Designing a minibinder against a DUF2087 domain

A tryptophan in a loop is the most distinctive residue of this site on a DUF2087 domain-containing protein from a Bacteroidota bacterium. The starting binder is an 86-residue helical miniprotein. All structures and binding effects here are computed predictions, with no experiments behind them.

Target: MTWEALLEKIEKRFGTSPSEEALLFLIGLNELGGWPAGEERQVKADLIRLGTAVLLCRAGYLERTGTDAEGWPVYERRAPLPPWPAAQQRRFLREAILSYFAEIGEL

Starting binder: SRARRERAERFLRRLEEPLEEVAERFGEHAARVVRALLFLVFDVDDELSPEDRRALREDLRADRDYLSRRGLGREVRRAVIRLAVR

Computed backbone of the complex, before any changes:
């Protein structure tokens, strides 16, 4: 399934579709396993960052090394990030998002 | 904006049936959590009044306690994901 096909399907059903950040937020929520305490905008931003880290870890750029005192996964750099132009970085993230949801059986 | 509000209203109307299905399967507290999370996913929470934003926050807090007592956290998160990506 392509990114465009996914968004078209969701838009047809609901009249709107989620952003890349919204899908990263869902990945972070799924991987954290709960709703952390705190202000909702900060929690959303933290979950977007976690979702991004999860995808970079699956791609081999980060390694999960532990869990902090608040229950958040800790990541360290495993390989340098390629110096991609912005458009290639977007394509990487979109494909990584699609792969994640396909792997957990939701696409 | 007016365009964003109209989109949010269309979104809410199209969620009614799926949310009724969630309530049938997992109860009204689960349906409220799914609704609250979908508001955040589709960015409709910015169109809420301060009172409605407080209610959203309370729904998330109260239903976290409900989910903890009932062991339904994973199923509710799956429901949110399924509605957001299919």
């Amino acid at each position: 399934m392509t990114w465009e096909a996914l968004l078209e399907k969701i838009e047809k059903r609901f009249g709107t579709s989620p952003s890349e950040e919204a899908l990263l937020f869902l990945i972070g929520l799924n991987e954290l396993g709960g709703w952390p305490a705190g202000e909702e905008r900060q929690v959303k931003a933290d979950l977007i960052r976690l979702g991004t880290a999860v995808l970079l870890c699956r791609a081999g750029y980060l390694e999960r090394t532990g869990t902090d005192a608040e229950g958040w996964p800790v990541y360290e750099r495993r390989a340098p990030l390629p110096p991609w132009p912005a458009a290639q970085q977007r394509r990487f993230l979109r494909e990584a998002i699609l792969s994640y949801f396909a792997e957990i059986g939701e696409l | 904006s007016r365009a964003r509000r109209e989109r949010a209203e269309r979104f809410l109307r199209r969620l009614e049936e799926p949310l009724e299905e969630v309530a049938e399967r997992f109860g009204e507290h689960a349906a409220r959590v799914v609704r609250a999370l979908l508001f955040l996913v589709f960015d409709v929470d910015d169109e809420l009044s301060p009172e409605d934003r407080r209610a959203l926050r309370e729904d998330l807090r109260a239903d976290r306690d409900y989910l903890s007592r009932r062991g339904l956290g994973r199923e509710v998160r799956r429901a949110v994901i399924r509605l957001a990506v299919r």

Binder helix 1 lies against target F14, helices 2 and 3 meet the tryptophan, W35, and helix 4 reaches target F101 and E106. Each variant is compared with the parent, the best design so far. Edited positions are always the binder's.

P18D replaces a helix 1 proline that grazes target R13. With this edit, the predicted hold on the target loosens. The aspartate forms a salt bridge with R13, but binder F11 leaves target T16. An exposed ion pair may be worth too little to offset that.

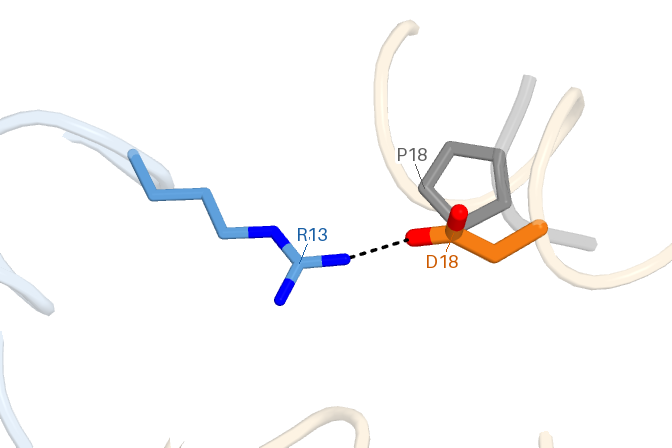
P18D beside target R13, with the old side chain gray, the new one orange and target residues blue. Throughout, dashed lines are the polar contacts of just the one model drawn; the text goes by what most predictions agree on, which may be fewer bonds.

R53Y and A84R change an arginine just reaching target E40 and an alanine lightly touching target I10, P18 and L26. From what the model says, the pair likely diminishes binding greatly. No reliable pose emerges. Arginine may be too large and charged for that nonpolar spot.

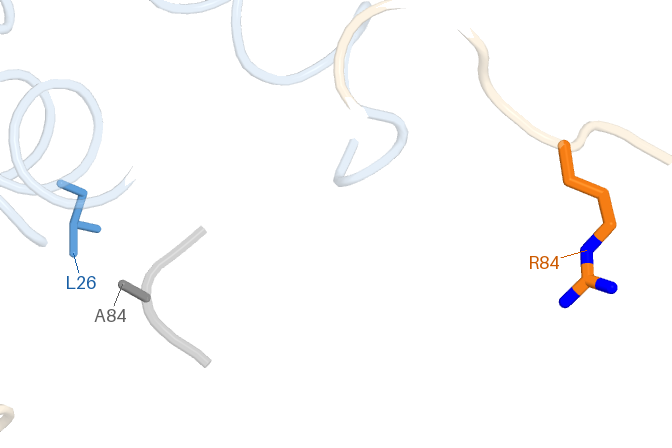
A84R near target L26, overlaid on the parent's pose.

L60A shortens a leucine resting on target W35, and A84S makes the same helix 4 alanine polar. The computed call: far worse. The binder finds no convincing placement, perhaps from uncovering the tryptophan, perhaps from putting a hydroxyl among hydrocarbons.

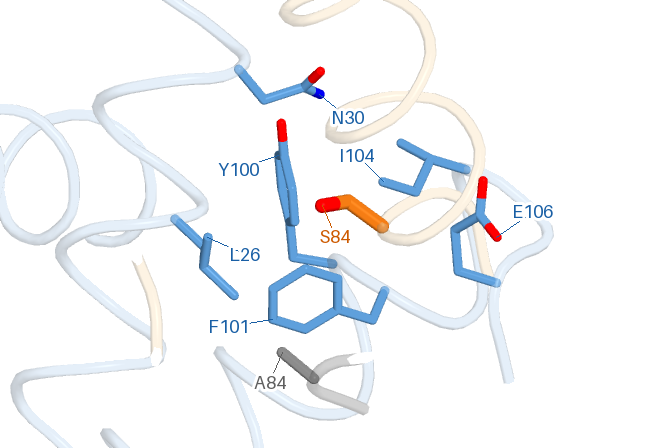
A84S overlaid on the parent's pose, with target L26, N30, Y100, F101, I104 and E106.

R77W and R82A remove two arginines, the first lying against target L29 and hydrogen-bonding to the G33 backbone, the second paired with target E106. I read the prediction as a large loss for binding. The pose becomes uncertain, plausibly because neither replacement can reproduce those polar links.

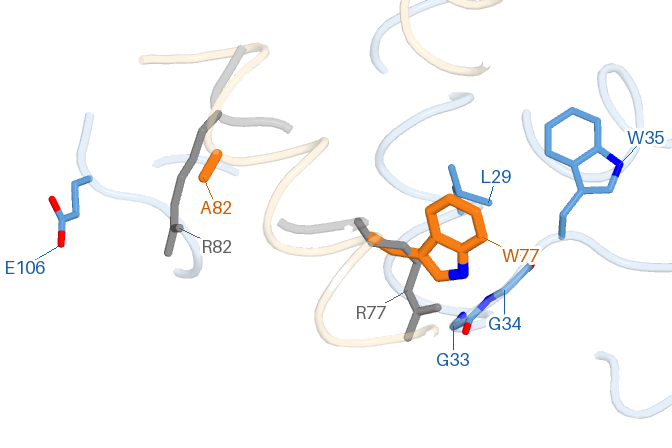
R77W and R82A with target L29, G33, G34, W35 and E106.

F42K replaces a ring nestled among target I10, F14, T16, S17 and P18, while A84G strips the alanine's methyl. The modelled hold loosens sharply, leaving no trustworthy pose. Lysine would suit that pocket poorly, and glycine may weaken the helix.

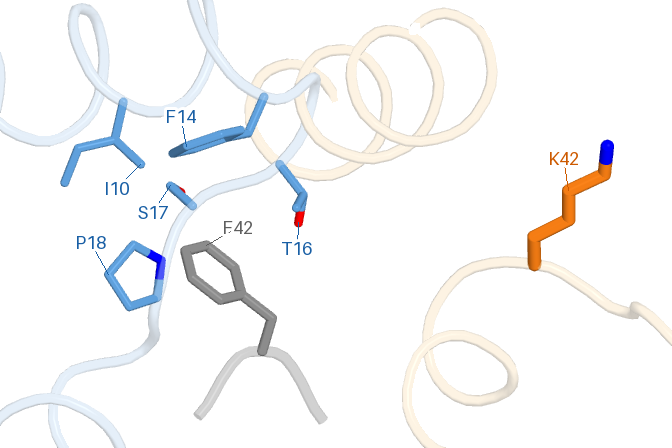
F42K overlaid on the parent's pose, among target I10, F14, T16, S17 and P18.

L40I alters a leucine that touches target W35 and bonds through its backbone to target K44; D46R changes a loop residue with no lasting contact. The model says these likely enhance binding, and both are carried forward. The isoleucine meets target F25, W35 and K44, R46 stays free, and binder D45 takes over from D43 in pairing with K44. The added nonpolar contact may help, though neither edit is isolated.

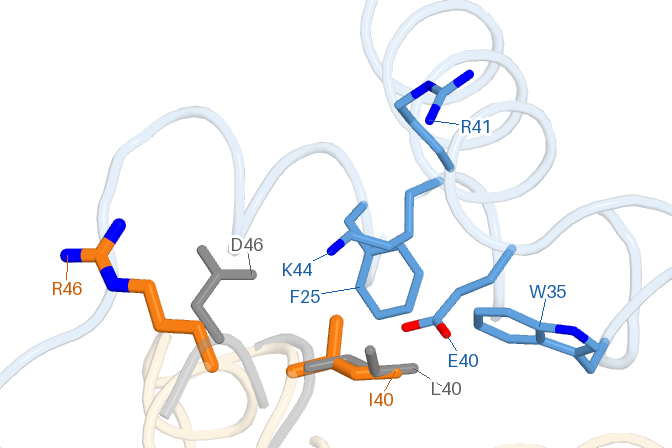
L40I and D46R with target F25, W35, E40, R41 and K44.

L37Y enlarges a helix 2 leucine lying against target L29 and W35. The predicted call: better, and the tyrosine joins the parent. It keeps both contacts and reaches target F25, while binder V33 and V76 close on W35. The broad ring probably fills this hydrophobic patch more completely.

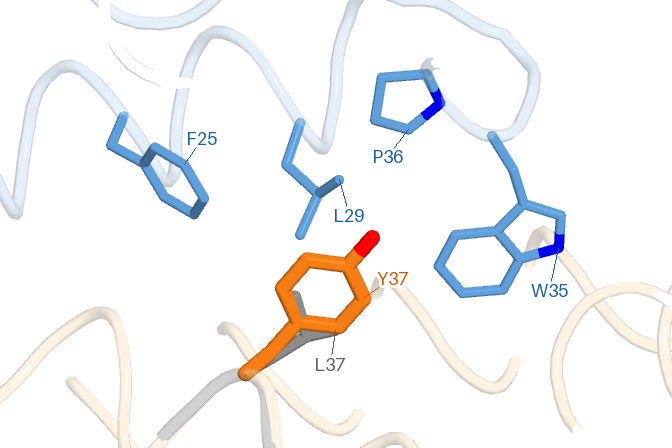
L37Y with target F25, L29, W35 and P36.

R14N and V33F change residues resting on target F14 and W35, respectively. I see a large predicted loss. The asparagine keeps F14 and bonds to the target R13 backbone, but the phenylalanine has no steady contact, and binder V76 and R77 leave W35. Extra bulk may disturb the packing there.

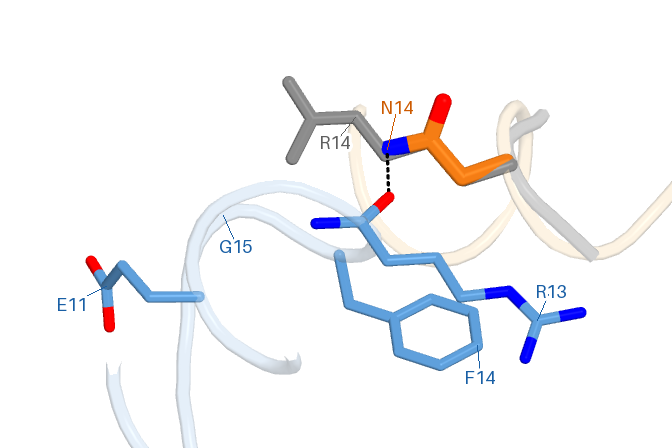
R14N with target E11, R13, F14 and G15.

G73I adds a side chain to a glycine skimming target W35; I81L reshapes a residue against target L26, N30 and F101. The computed hold loosens greatly. I73 meets target G34 and W35, but L81 trades L26 for E106, and binder R78 loses target I104. Either edit could be nudging helix 4 out of position.

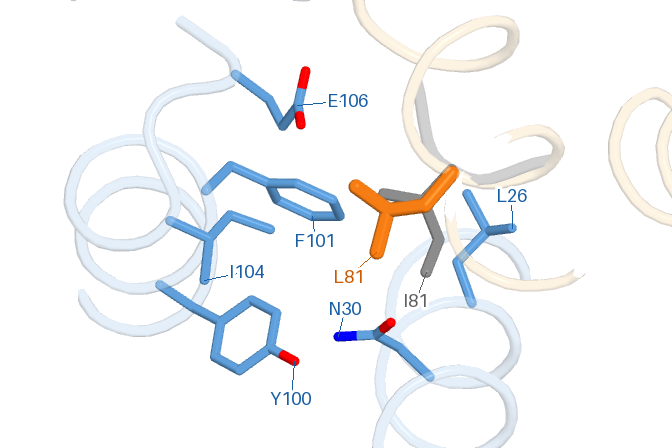
I81L with target L26, N30, Y100, F101, I104 and E106.

V33K replaces the valine on target W35, and R78I removes an arginine that bonds to the target I104 backbone and pairs with E106. By the model, binding likely diminishes. The lysine finds no stable partner and the isoleucine only brushes E106, so lost packing and lost charge pairing are both plausible causes.

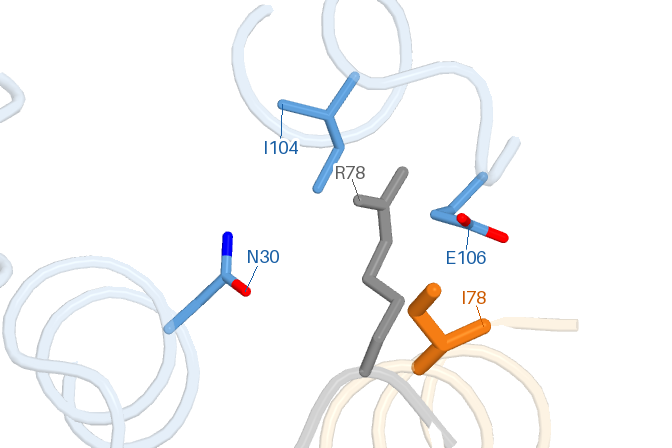
R78I with target N30, I104 and E106.

P18Y changes the proline near target R13, and R82E reverses a charge lying against target E106. The computed call: far worse. No dependable complex forms. Repulsion between the glutamates is a natural suspect, though the tyrosine may contribute.

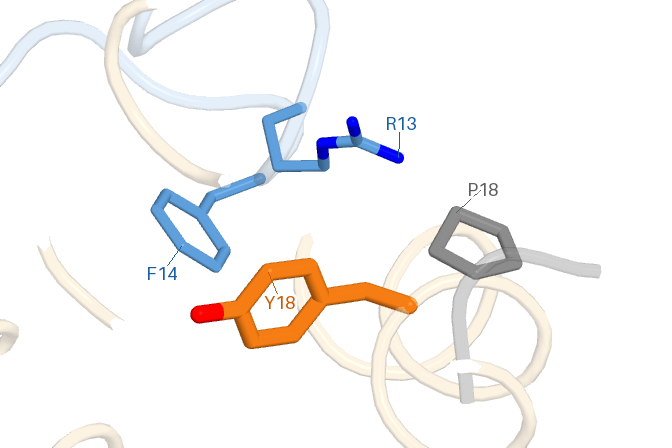
P18Y with target R13 and F14.

I40E and L67K put charges in place of an isoleucine on target F25 and a leucine at the edge of target W35. To my eye, the prediction is a loss. The glutamate keeps F25 and pairs with target K44, and the lysine skims target L32, G33 and G34. Binder V33, V76 and R77 all leave W35, which may outweigh the new salt bridge.

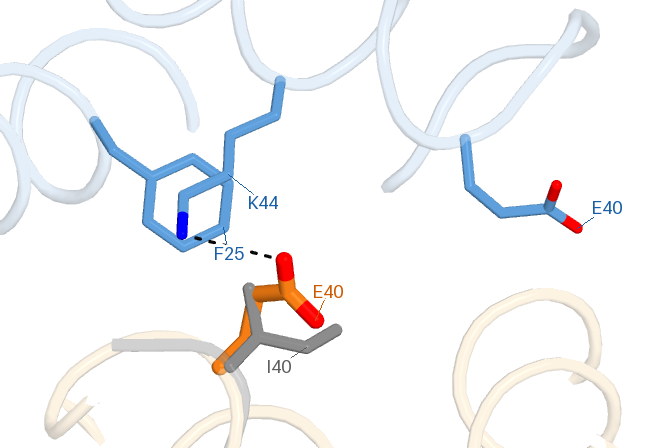
I40E with target F25, E40 and K44.

L15D replaces a leucine on target F14, and R46I removes a positive charge near target K44. The predicted hold loosens. The aspartate pairs with target R13 instead, while I46 makes no lasting contact. Giving up nonpolar cover on F14 may cost more than the ion pair returns.

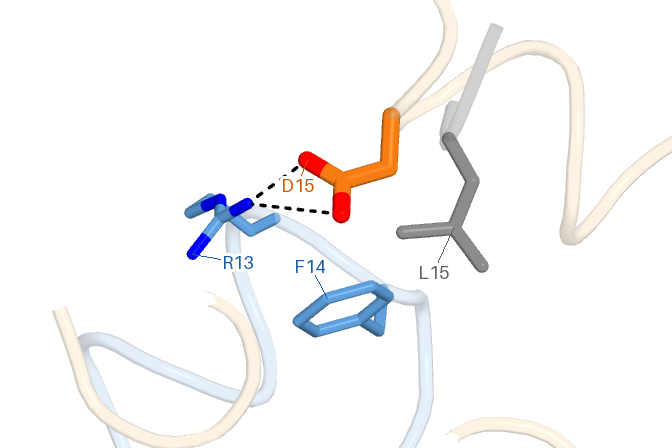
L15D with target R13 and F14.

V41A trims a valine on target F25 and L26, and R64Q changes an arginine lying on target W35. The model suggests little or no effect on binding, so the parent stays. Both new residues keep those partners, which probably explains the tolerance.

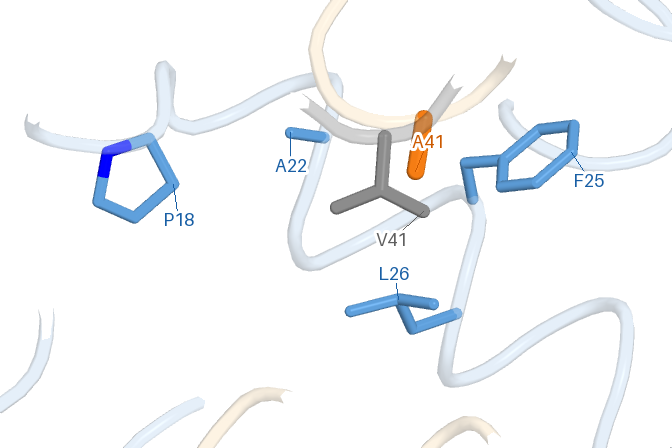
V41A with target P18, A22, F25 and L26.

R64Q, at that same W35 contact, now comes with L83V, whose leucine has a backbone hydrogen bond to target R13. The predicted call: better, and both edits are kept. The glutamine adds a backbone hydrogen bond with W35, the valine preserves the R13 bond, and binder V80 and I81 gain target L29 and I104. Helix 4 may sit more snugly, but neither edit is tested alone.

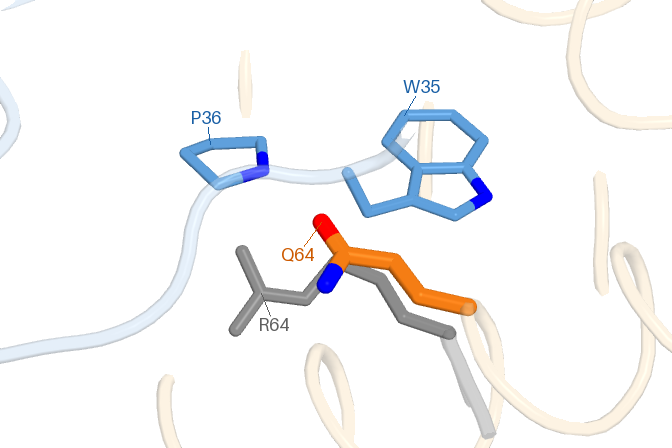
R64Q with target W35 and P36.

V41A again shortens the valine on target F25 and L26, while D45V removes an acid near target E40. As I read the prediction, this is a non-event, and the parent stands. The alanine keeps only F25, V45 has no steady partner, and binder F42 loses target F14 and S17. Relieved repulsion may balance thinner packing.

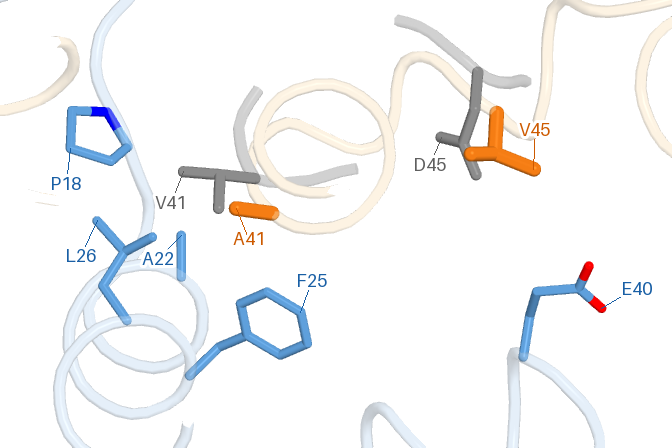
V41A and D45V with target P18, A22, F25, L26 and E40.

Y37N removes the ring spanning target F25, L29 and W35, and R82F removes a salt bridge to target E106. The modelled hold loosens drastically. The asparagine only hydrogen-bonds to W35, which binder V33, S68 and V76 release, and the phenylalanine hardly reaches target R13 and E106. Both patches seem to lose their matching chemistry.

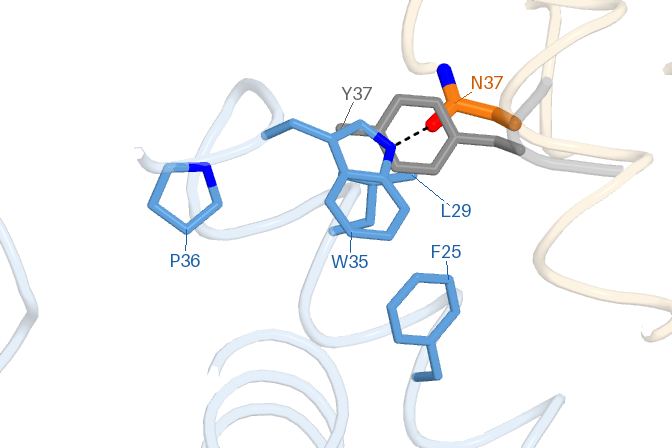
Y37N with target F25, L29, W35 and P36.

V41A, at target F25 and L26, is paired with G73S, at the fringe of target W35. According to the model, binding likely diminishes. The alanine retains both partners, but the serine makes no steady contact, and binder V33 loses W35 and Y37 loses F25. V41A is tolerated in its other pairings, so I suspect the serine, without proof.

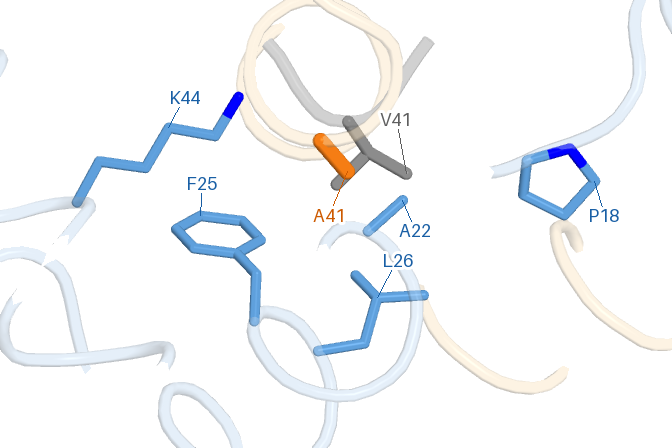
V41A with target P18, A22, F25, L26 and K44.

The best design carries L37Y, L40I, D46R, R64Q and L83V. It is predicted to bind far better than the start, with a confidently modelled interface.

Final binder: SRARRERAERFLRRLEEPLEEVAERFGEHAARVVRAYLFIVFDVDRELSPEDRRALREDLRADQDYLSRRGLGREVRRAVIRVAVR

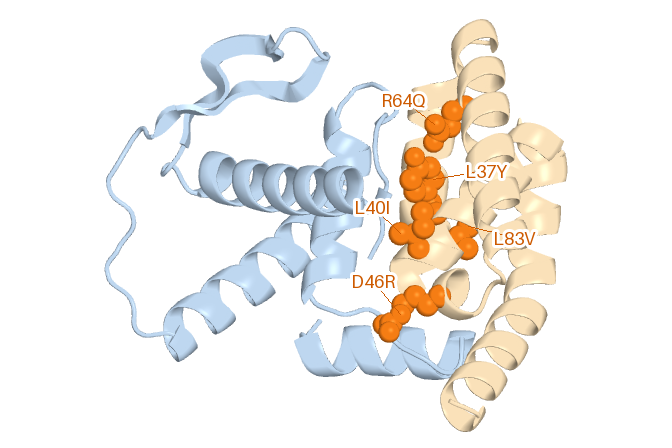
The final complex, target pale blue and binder pale orange, with side chains that differ from the start as orange spheres.

The predictions favor a binder that surrounds target W35 and covers neighboring F25 and L29. A tyrosine at binder position 37 has the clearest support, helped by compact nonpolar residues at 33, 40 and 76, with Q64, S68 and R77 also meeting the tryptophan. Binder position 41 can tolerate alanine. Around target F14 they favor binder L15 and F42, and near target F101 and E106 they favor binder I81 with arginines at 78 and 82. Glycine at 73 and alanine at 84 look best left alone, although most of these preferences rest on paired edits. The main thing to avoid is trading nonpolar packing for a salt bridge: the variants that add acids facing target R13 or K44 are all predicted to bind less well.